Designing an antibody Fv against a HicA toxin

A glutamine flanked by two arginines marks the binding site on the target, a type II toxin-antitoxin system HicA family toxin from Microcystis aeruginosa. Binding effects and structures here are computational predictions, with no experimental measurements behind them.

Target sequence: MHECLSNQEINFARLLNAFEKAGFRITRQRKHITMTNGEQTITIPRANPVNAYTMAGIVKEAGLTIEEFLELL

Starting antibody Fv: VH: EVQLQESGPGLVKPSQSLSLTCTVTGYSITSEDYWNWLRQLPGNKLEWMGYISFAGFTNYNPSLKRRISITRDTSKNQFFLQLNSVTTEDTATYYCARNQAERIGDFDYWGQGTSVTVSS VL: DIQMTQTTSSLSASLGDRVTISCRASQDIDNYLNWYQQKPDGTVKLLIYYASNLQSGVPSRFSGSGSGTDYSLTISNLDQDDIATYFCQQSGILPYTFGGGTKLEIK

Co-folded model of the target and the binder:
């Protein structure tokens, strides 16, 4: 179940948008893009599309379940 | 070709609200880009004010966060600036500009600019 | 906020010259540095992004260089159309910030 969902490619702009819906805002860019909601800080790689395994890790860093994240897509 | 055009009143009284419209042609503001407001204050002081994303989420310069609101009307392909409680220090040329999501902070299309004076 | 400094506020040069405009950031911005041209009528164009990448449609006589905190814009074979004010801008740390501009004049 989780592995099937984690294999989906996600468009970079839509990924940024999903985390913005969750209350994150871009704060800086280096090799990766940093976003924060004031409690959690996440980093997003510069890839389009973004690998699903990488995505699952970011979702956990954001303090979201996979189900919560999928509702934001 | 993408074109942006600012419009709105050129004169606003202190303590009132400044309201501007950016009209976008040749490209949908709901595609995958970010829609920004900037201003040039006297002395060549360019300031990024904030953006509204293609999905309608905003990010504001902290220096303006309590006074700024950026909104949009997707049916008219327009986005708007509202700046509240203006003072003479808000006298500037205001610009709208675009950046692509993959080009964060790279303003590749600008409007022509509109001059706003805040004066009694 | 990141302070962007262009210490030269105006610069005079002759047609055909090579000019260099400098920009300094108050901290390392990892090449997230853009250059813009503002014509006398107020129109603004992106010239250079990521310190050294030429924006599409911009003549190759414009080039950017630098790293860390120190960056430069070079205009080769100066043309009358290059009369403008040039701004650097950092995009590495929000809020995005601009330098004070360097006005280029032809003598």

The prefixes H: and L: mark the antibody's heavy and light chains, and numbered residues without a prefix belong to the target. Numbering is sequential along each chain. Each mutant is made from, and compared with, the best design so far, called the template. Its changes carry forward only if it becomes the new template.

How does predicted affinity respond to changing H:alanine 55 to serine, L:serine 91 to aspartate and L:glycine 92 to alanine? It falls sharply. In the template, H:Ala55 grazes Asn17, while L:Ser91 and the L:Gly92 backbone, both in CDR-L3, hydrogen-bond to Gln29. The mutant cannot be placed reliably on the target, so its contacts are unknown and no single change can be blamed.

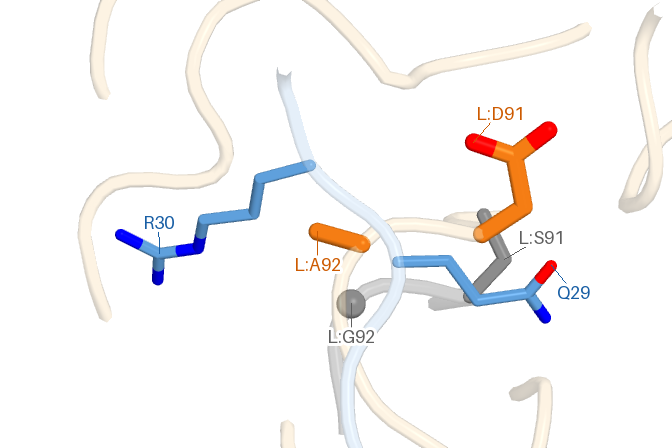
L:glycine 92 to alanine and L:serine 91 to aspartate, with old side chains gray, new ones orange, and the target's Gln29 and Arg30 blue. The close-ups each come from a single predicted structure, whose polar contacts are dashed; a bond that most other predictions lack is treated as absent in the text.

What happens to complex formation on changing H:glutamate 32 to aspartate and L:aspartate 30 to isoleucine? It is predicted to be disfavoured. In CDR-H1, the shorter H:Asp32 still rests on Ala13 but loses the hydrogen bond to Asn11. In CDR-L1, L:Ile30 still lies against Arg30 but offers no complementary charge. Either loss may matter, and H:Glu102 also leaves Phe12.

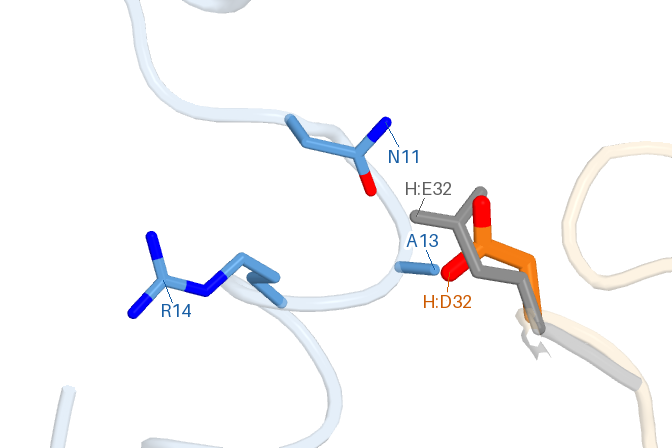
H:glutamate 32 to aspartate, with Asn11, Ala13 and Arg14.

Does changing H:serine 53 to threonine, L:serine 91 to tyrosine and L:leucine 94 to tryptophan do anything to binding? Yes, it greatly weakens predicted binding. In the template, H:Ser53 skims Asn17 and Glu20, L:Ser91 bonds to Gln29, and L:Leu94 fits against Ile26 and Thr27. No dependable complex emerges for the mutant, perhaps because the aromatic rings crowd CDR-L3.

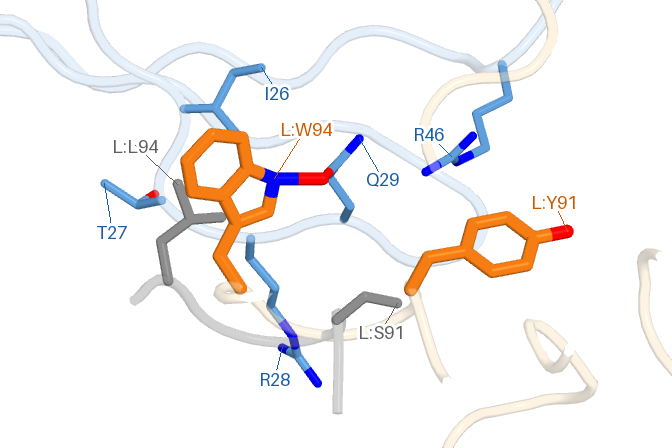
L:leucine 94 to tryptophan and L:serine 91 to tyrosine, with Ile26, Thr27 and Gln29.

What becomes of predicted affinity on changing H:alanine 55 to serine and L:glycine 92 to serine? It rises, and this mutant becomes the template. In CDR-H2, H:Ser55 turns a glancing contact with Asn17 into a hydrogen bond. L:Ser92 keeps the backbone pairing with Gln29 and adds bonds to that backbone and to Arg30. Together the new hydroxyls seem to outweigh reduced packing on Ala13 and a lost bond from H:Glu102 to Asn48.

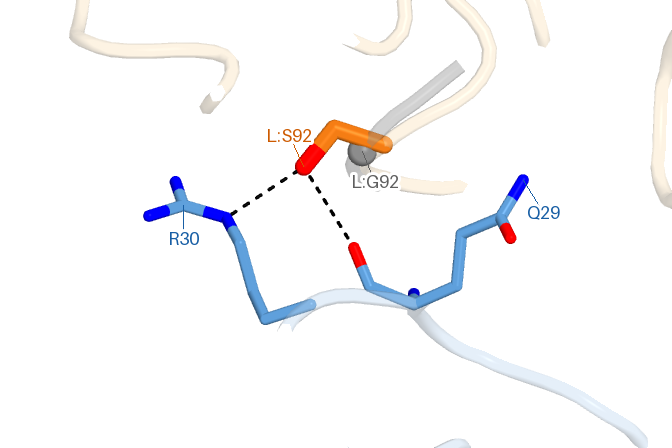
L:glycine 92 to serine, with Gln29 and Arg30.

How does complex formation fare after changing H:serine 53 to arginine, H:phenylalanine 57 to lysine and H:glutamate 102 to tyrosine? It is predicted to be strongly disfavoured. The template has H:Ser53 near Glu20, H:Phe57 against Glu20 and Lys21, and H:Glu102 of CDR-H3 against Phe12. The mutant has no trustworthy arrangement to inspect, though added bulk and positive charge may suit this basic site poorly.

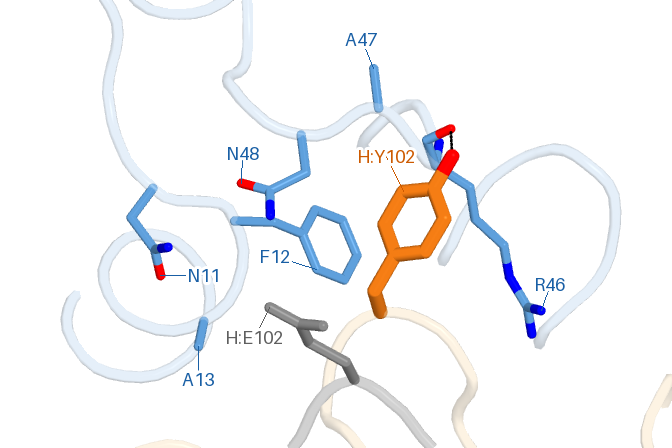
H:glutamate 102 to tyrosine, with Asn11, Phe12, Arg46 and Asn48.

Is binding affected by changing H:tyrosine 51 to tryptophan and L:leucine 94 to serine? Yes, it is predicted to weaken. H:Trp51 trades a hydrogen bond to Glu20 for contact with Ile26. L:Ser94 keeps the backbone bond to Thr27 and rests on that residue, but no longer covers Ile26. H:Ile104 also loses its packing and L:Tyr32 its bond to Arg46, which gains elsewhere apparently fail to repay.

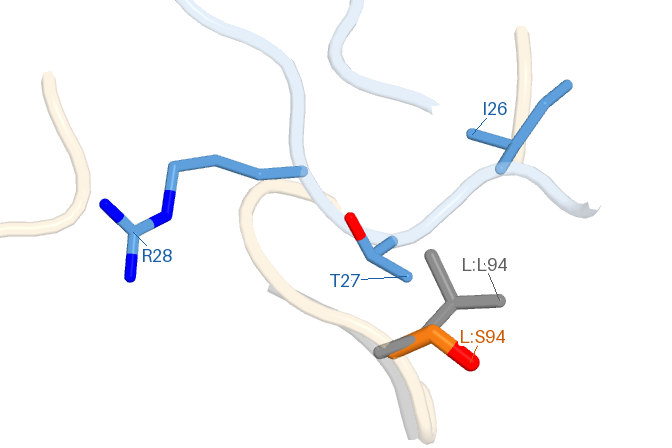
L:leucine 94 to serine, with Ile26, Thr27 and Arg28.

Where does predicted affinity go on changing H:tyrosine 34 to leucine and L:aspartate 30 to tyrosine? It falls. H:Tyr34 in CDR-H1 both touches and hydrogen-bonds to Glu20, whereas leucine makes no lasting contact. L:Tyr30 stays against Arg30 without aspartate's charge, and L:Asp28 and L:Ser92 lose their bonds to that arginine. Either set of polar losses could be responsible.

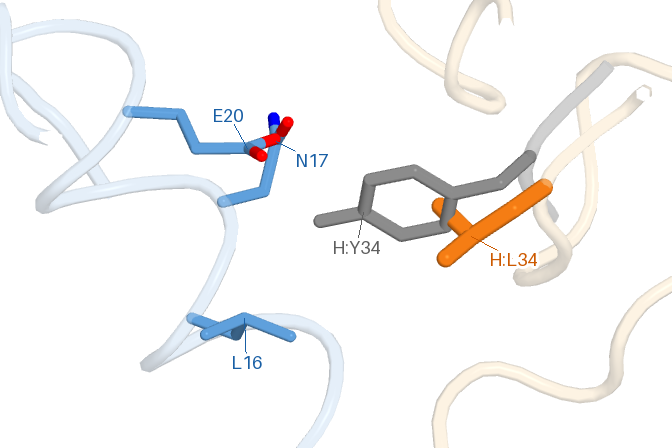
H:tyrosine 34 to leucine, with Leu16, Asn17 and Glu20.

What outcome for complex formation do you expect from changing H:serine 53 to asparagine? It is predicted to be favoured, and this mutant becomes the template. Serine scarcely reaches Glu20, but H:Asn53 hydrogen-bonds to both Asn17 and Glu20. The longer amide, able to donate and accept, appears well suited to bridging these neighbours on the target's helix.

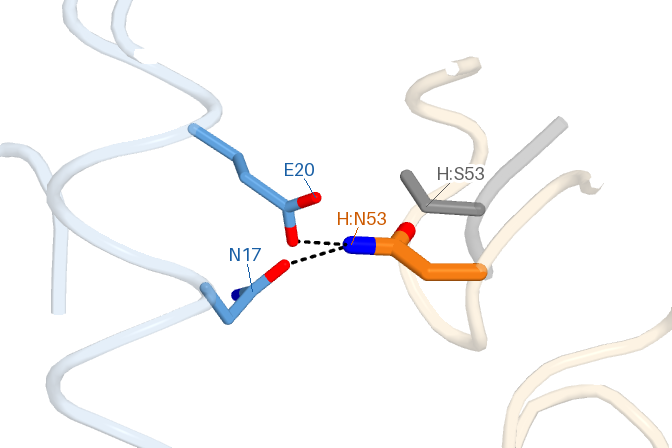
H:serine 53 to asparagine, with Asn17 and Glu20.

Does changing H:serine 55 to tyrosine and L:tyrosine 32 to aspartate matter for binding? Yes, predicted binding is much weaker. In the template, H:Ser55 bonds to Asn17, and the L:Tyr32 ring in CDR-L1 lies across Gln29, Arg30 and Arg46. The mutant's placement is too uncertain to read, but losing that ring or crowding Asn17 is a plausible cause.

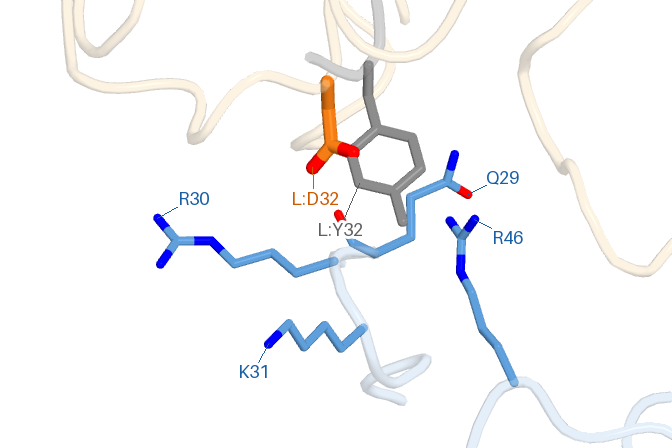
L:tyrosine 32 to aspartate, with Gln29, Arg30 and Arg46.

How does predicted affinity respond to changing H:glutamine 100 to glutamate? It holds steady, and the template stays. Neither side chain at this CDR-H3 position keeps contact with the target, which probably explains why the added charge matters little.

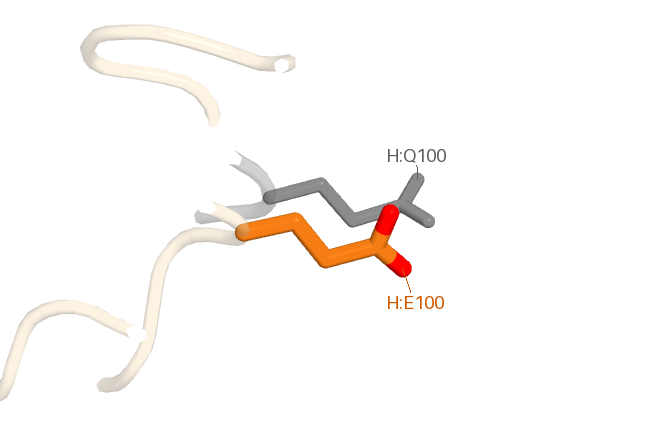
H:glutamine 100 to glutamate, with no target residue near enough to show.

What happens to complex formation on changing L:serine 91 to glycine? It is predicted to be strongly disfavoured. The backbone bond to Gln29 survives, but the side-chain bond disappears with the hydroxyl. Despite new packing on Ile26, H:Asn53 loses its bond to Asn17, H:Glu102 its packing on Phe12 and L:Tyr32 its packing on Arg46. This lone change suggests that the serine helps align the whole interface.

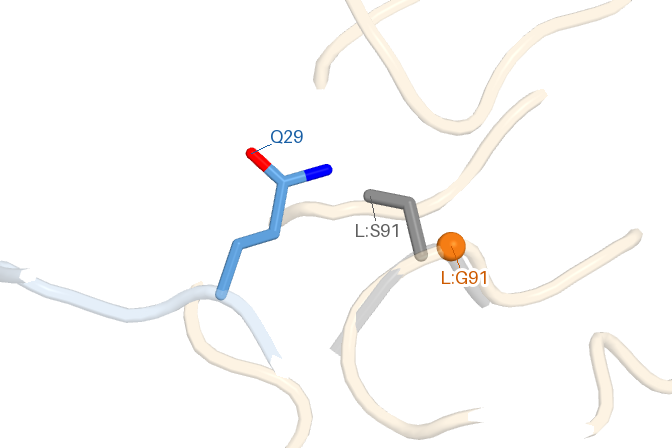
L:serine 91 to glycine, with Gln29.

Does changing H:phenylalanine 57 to isoleucine, L:asparagine 31 to aspartate and L:serine 91 to glycine do anything to binding? Yes, it is predicted to weaken. H:Ile57 covers Glu20 and Lys21 as phenylalanine does, and neither L:Asn31 nor L:Asp31 holds on to the target. L:Gly91 again lacks the side-chain bond to Gln29 and is the likely cause. The fall is smaller than with glycine alone, so the other changes may partly compensate.

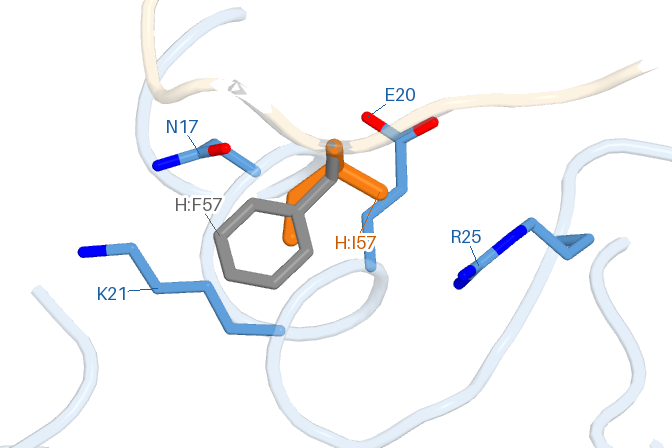
H:phenylalanine 57 to isoleucine, with Glu20 and Lys21.

What becomes of predicted affinity on changing H:phenylalanine 54 to valine and H:alanine 101 to methionine? It stays about the same, so neither change is kept. H:Val54 gives up most of the ring's contact with Asn17, while H:Met101 settles against Ala13, which alanine only brushes. The loss and gain may cancel, or both may be minor.

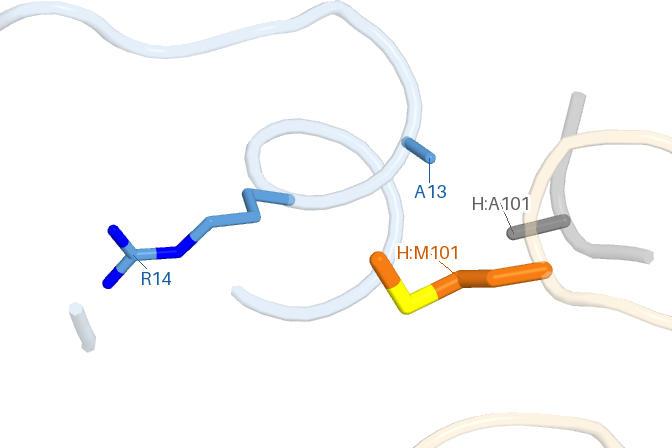
H:alanine 101 to methionine, with Ala13 and Arg14.

How does complex formation fare after changing H:aspartate 33 to serine, H:phenylalanine 57 to isoleucine and H:glutamine 100 to glutamate? It is predicted to be favoured, and all three changes enter the template. H:Ile57 retains the packing on Glu20 and Lys21, while the other two positions have no stable target contact before or after. Elsewhere, H:Glu102 regains its bond to Asn48 and L:Tyr32 loses packing on Arg46. These contacts do not clearly explain the gain.

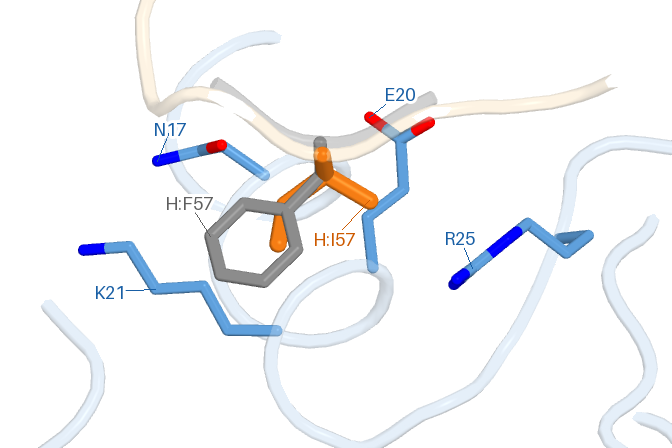
H:phenylalanine 57 to isoleucine, with Asn17, Glu20, Lys21 and Arg25.

Is binding affected by changing H:tyrosine 34 to glutamate, H:asparagine 59 to tyrosine and L:serine 92 to tyrosine? Yes, it is predicted to weaken greatly. H:Glu34 replaces a hydrogen bond to Glu20 with a nearby negative charge, making repulsion a likely contributor. H:Tyr59 keeps the contact with Arg25. L:Tyr92 swaps serine's side-chain bond for packing against Gln29 and Arg30, while L:Asp30 comes away from Arg30.

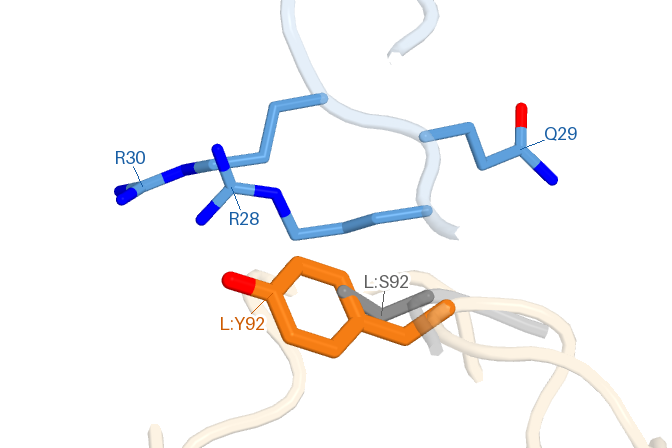
L:serine 92 to tyrosine, with Arg28, Gln29 and Arg30.

Where does predicted affinity go on changing L:serine 92 to alanine? It holds steady, and serine stays. L:Ala92 loses the hydroxyl's bond to the Gln29 backbone but keeps the backbone pairing, so the hydroxyl seems dispensable here. With both L:Ala92 and H:Ser55 tolerated, L:Asp91 becomes the main suspect in the first mutant.

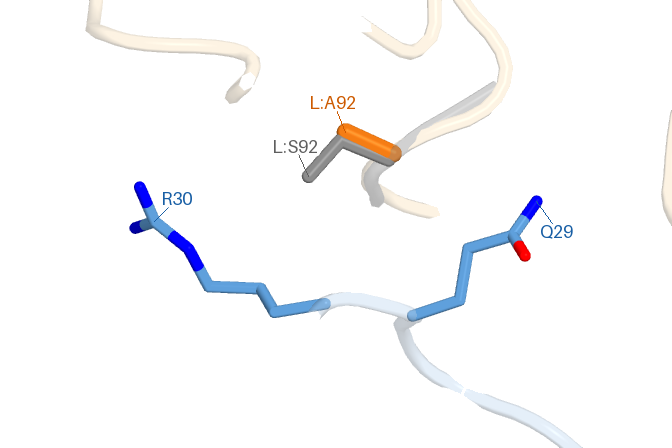
L:serine 92 to alanine, with Gln29 and Arg30.

What outcome for complex formation do you expect from changing H:threonine 58 to isoleucine and L:tyrosine 32 to phenylalanine? It is predicted to be essentially unaffected, and the template stays. H:Ile58 keeps the bond to Arg25, which comes from its backbone. L:Phe32 loses the hydrogen bonds to Arg46 and the Arg30 backbone, yet lies against both residues and Gln29. H:Glu102 also loses its bond to Asn48. The ring of L:Tyr32 appears to matter more than its hydroxyl.

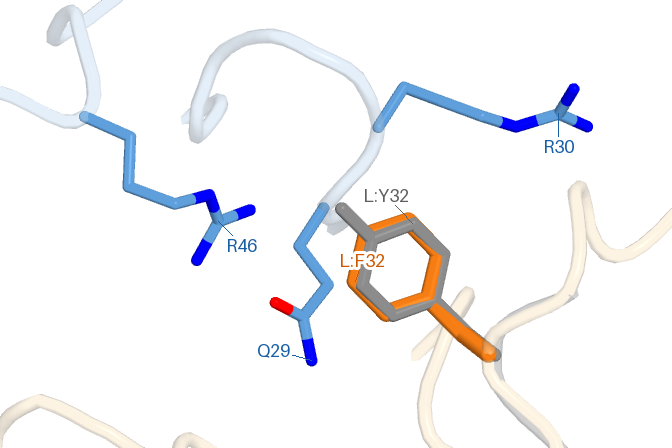
L:tyrosine 32 to phenylalanine, with Gln29, Arg30 and Arg46.

The best design overall carries H:aspartate 33 to serine, H:serine 53 to asparagine, H:alanine 55 to serine, H:phenylalanine 57 to isoleucine, H:glutamine 100 to glutamate and L:glycine 92 to serine. It is predicted to bind far better than the starting Fv, with a confidently modelled interface.

Final sequence: VH: EVQLQESGPGLVKPSQSLSLTCTVTGYSITSESYWNWLRQLPGNKLEWMGYINFSGITNYNPSLKRRISITRDTSKNQFFLQLNSVTTEDTATYYCARNEAERIGDFDYWGQGTSVTVSS VL: DIQMTQTTSSLSASLGDRVTISCRASQDIDNYLNWYQQKPDGTVKLLIYYASNLQSGVPSRFSGSGSGTDYSLTISNLDQDDIATYFCQQSSILPYTFGGGTKLEIK

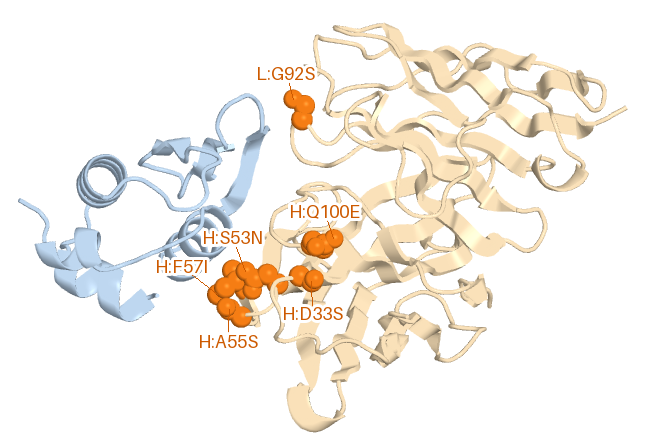
The final complex, with the target pale blue, the antibody pale orange and side chains that differ from the start as orange spheres.

The predictions favour a binder that surrounds Gln29 and meets the helix at Asn17 and Glu20 with neutral hydrogen-bonding groups. The clearest evidence, from single changes, supports a small hydroxyl at L:Ser91 and an amide at H:Asn53. Combined changes also point to keeping H:Tyr34 and H:Tyr51 for Glu20, H:Ser55 for Asn17, and an aromatic ring at L:Tyr32. A small side chain suffices at L:Ser92.

Around these, the favoured design sets the acids L:Asp28 and L:Asp30 against Arg30, and H:Glu102 beside Asn11 and Asn48. Hydrophobic side chains supply packing, with L:Leu94 on Ile26, H:Ile104 on Gln29 and Ile33, and H:Ile57 on Glu20 and Lys21. The predictions argue against replacing L:Ser91 and, less directly, against an acid facing Glu20, bulky rings in CDR-L3, added positive charge in CDR-H2 and removing an acid beside Arg30.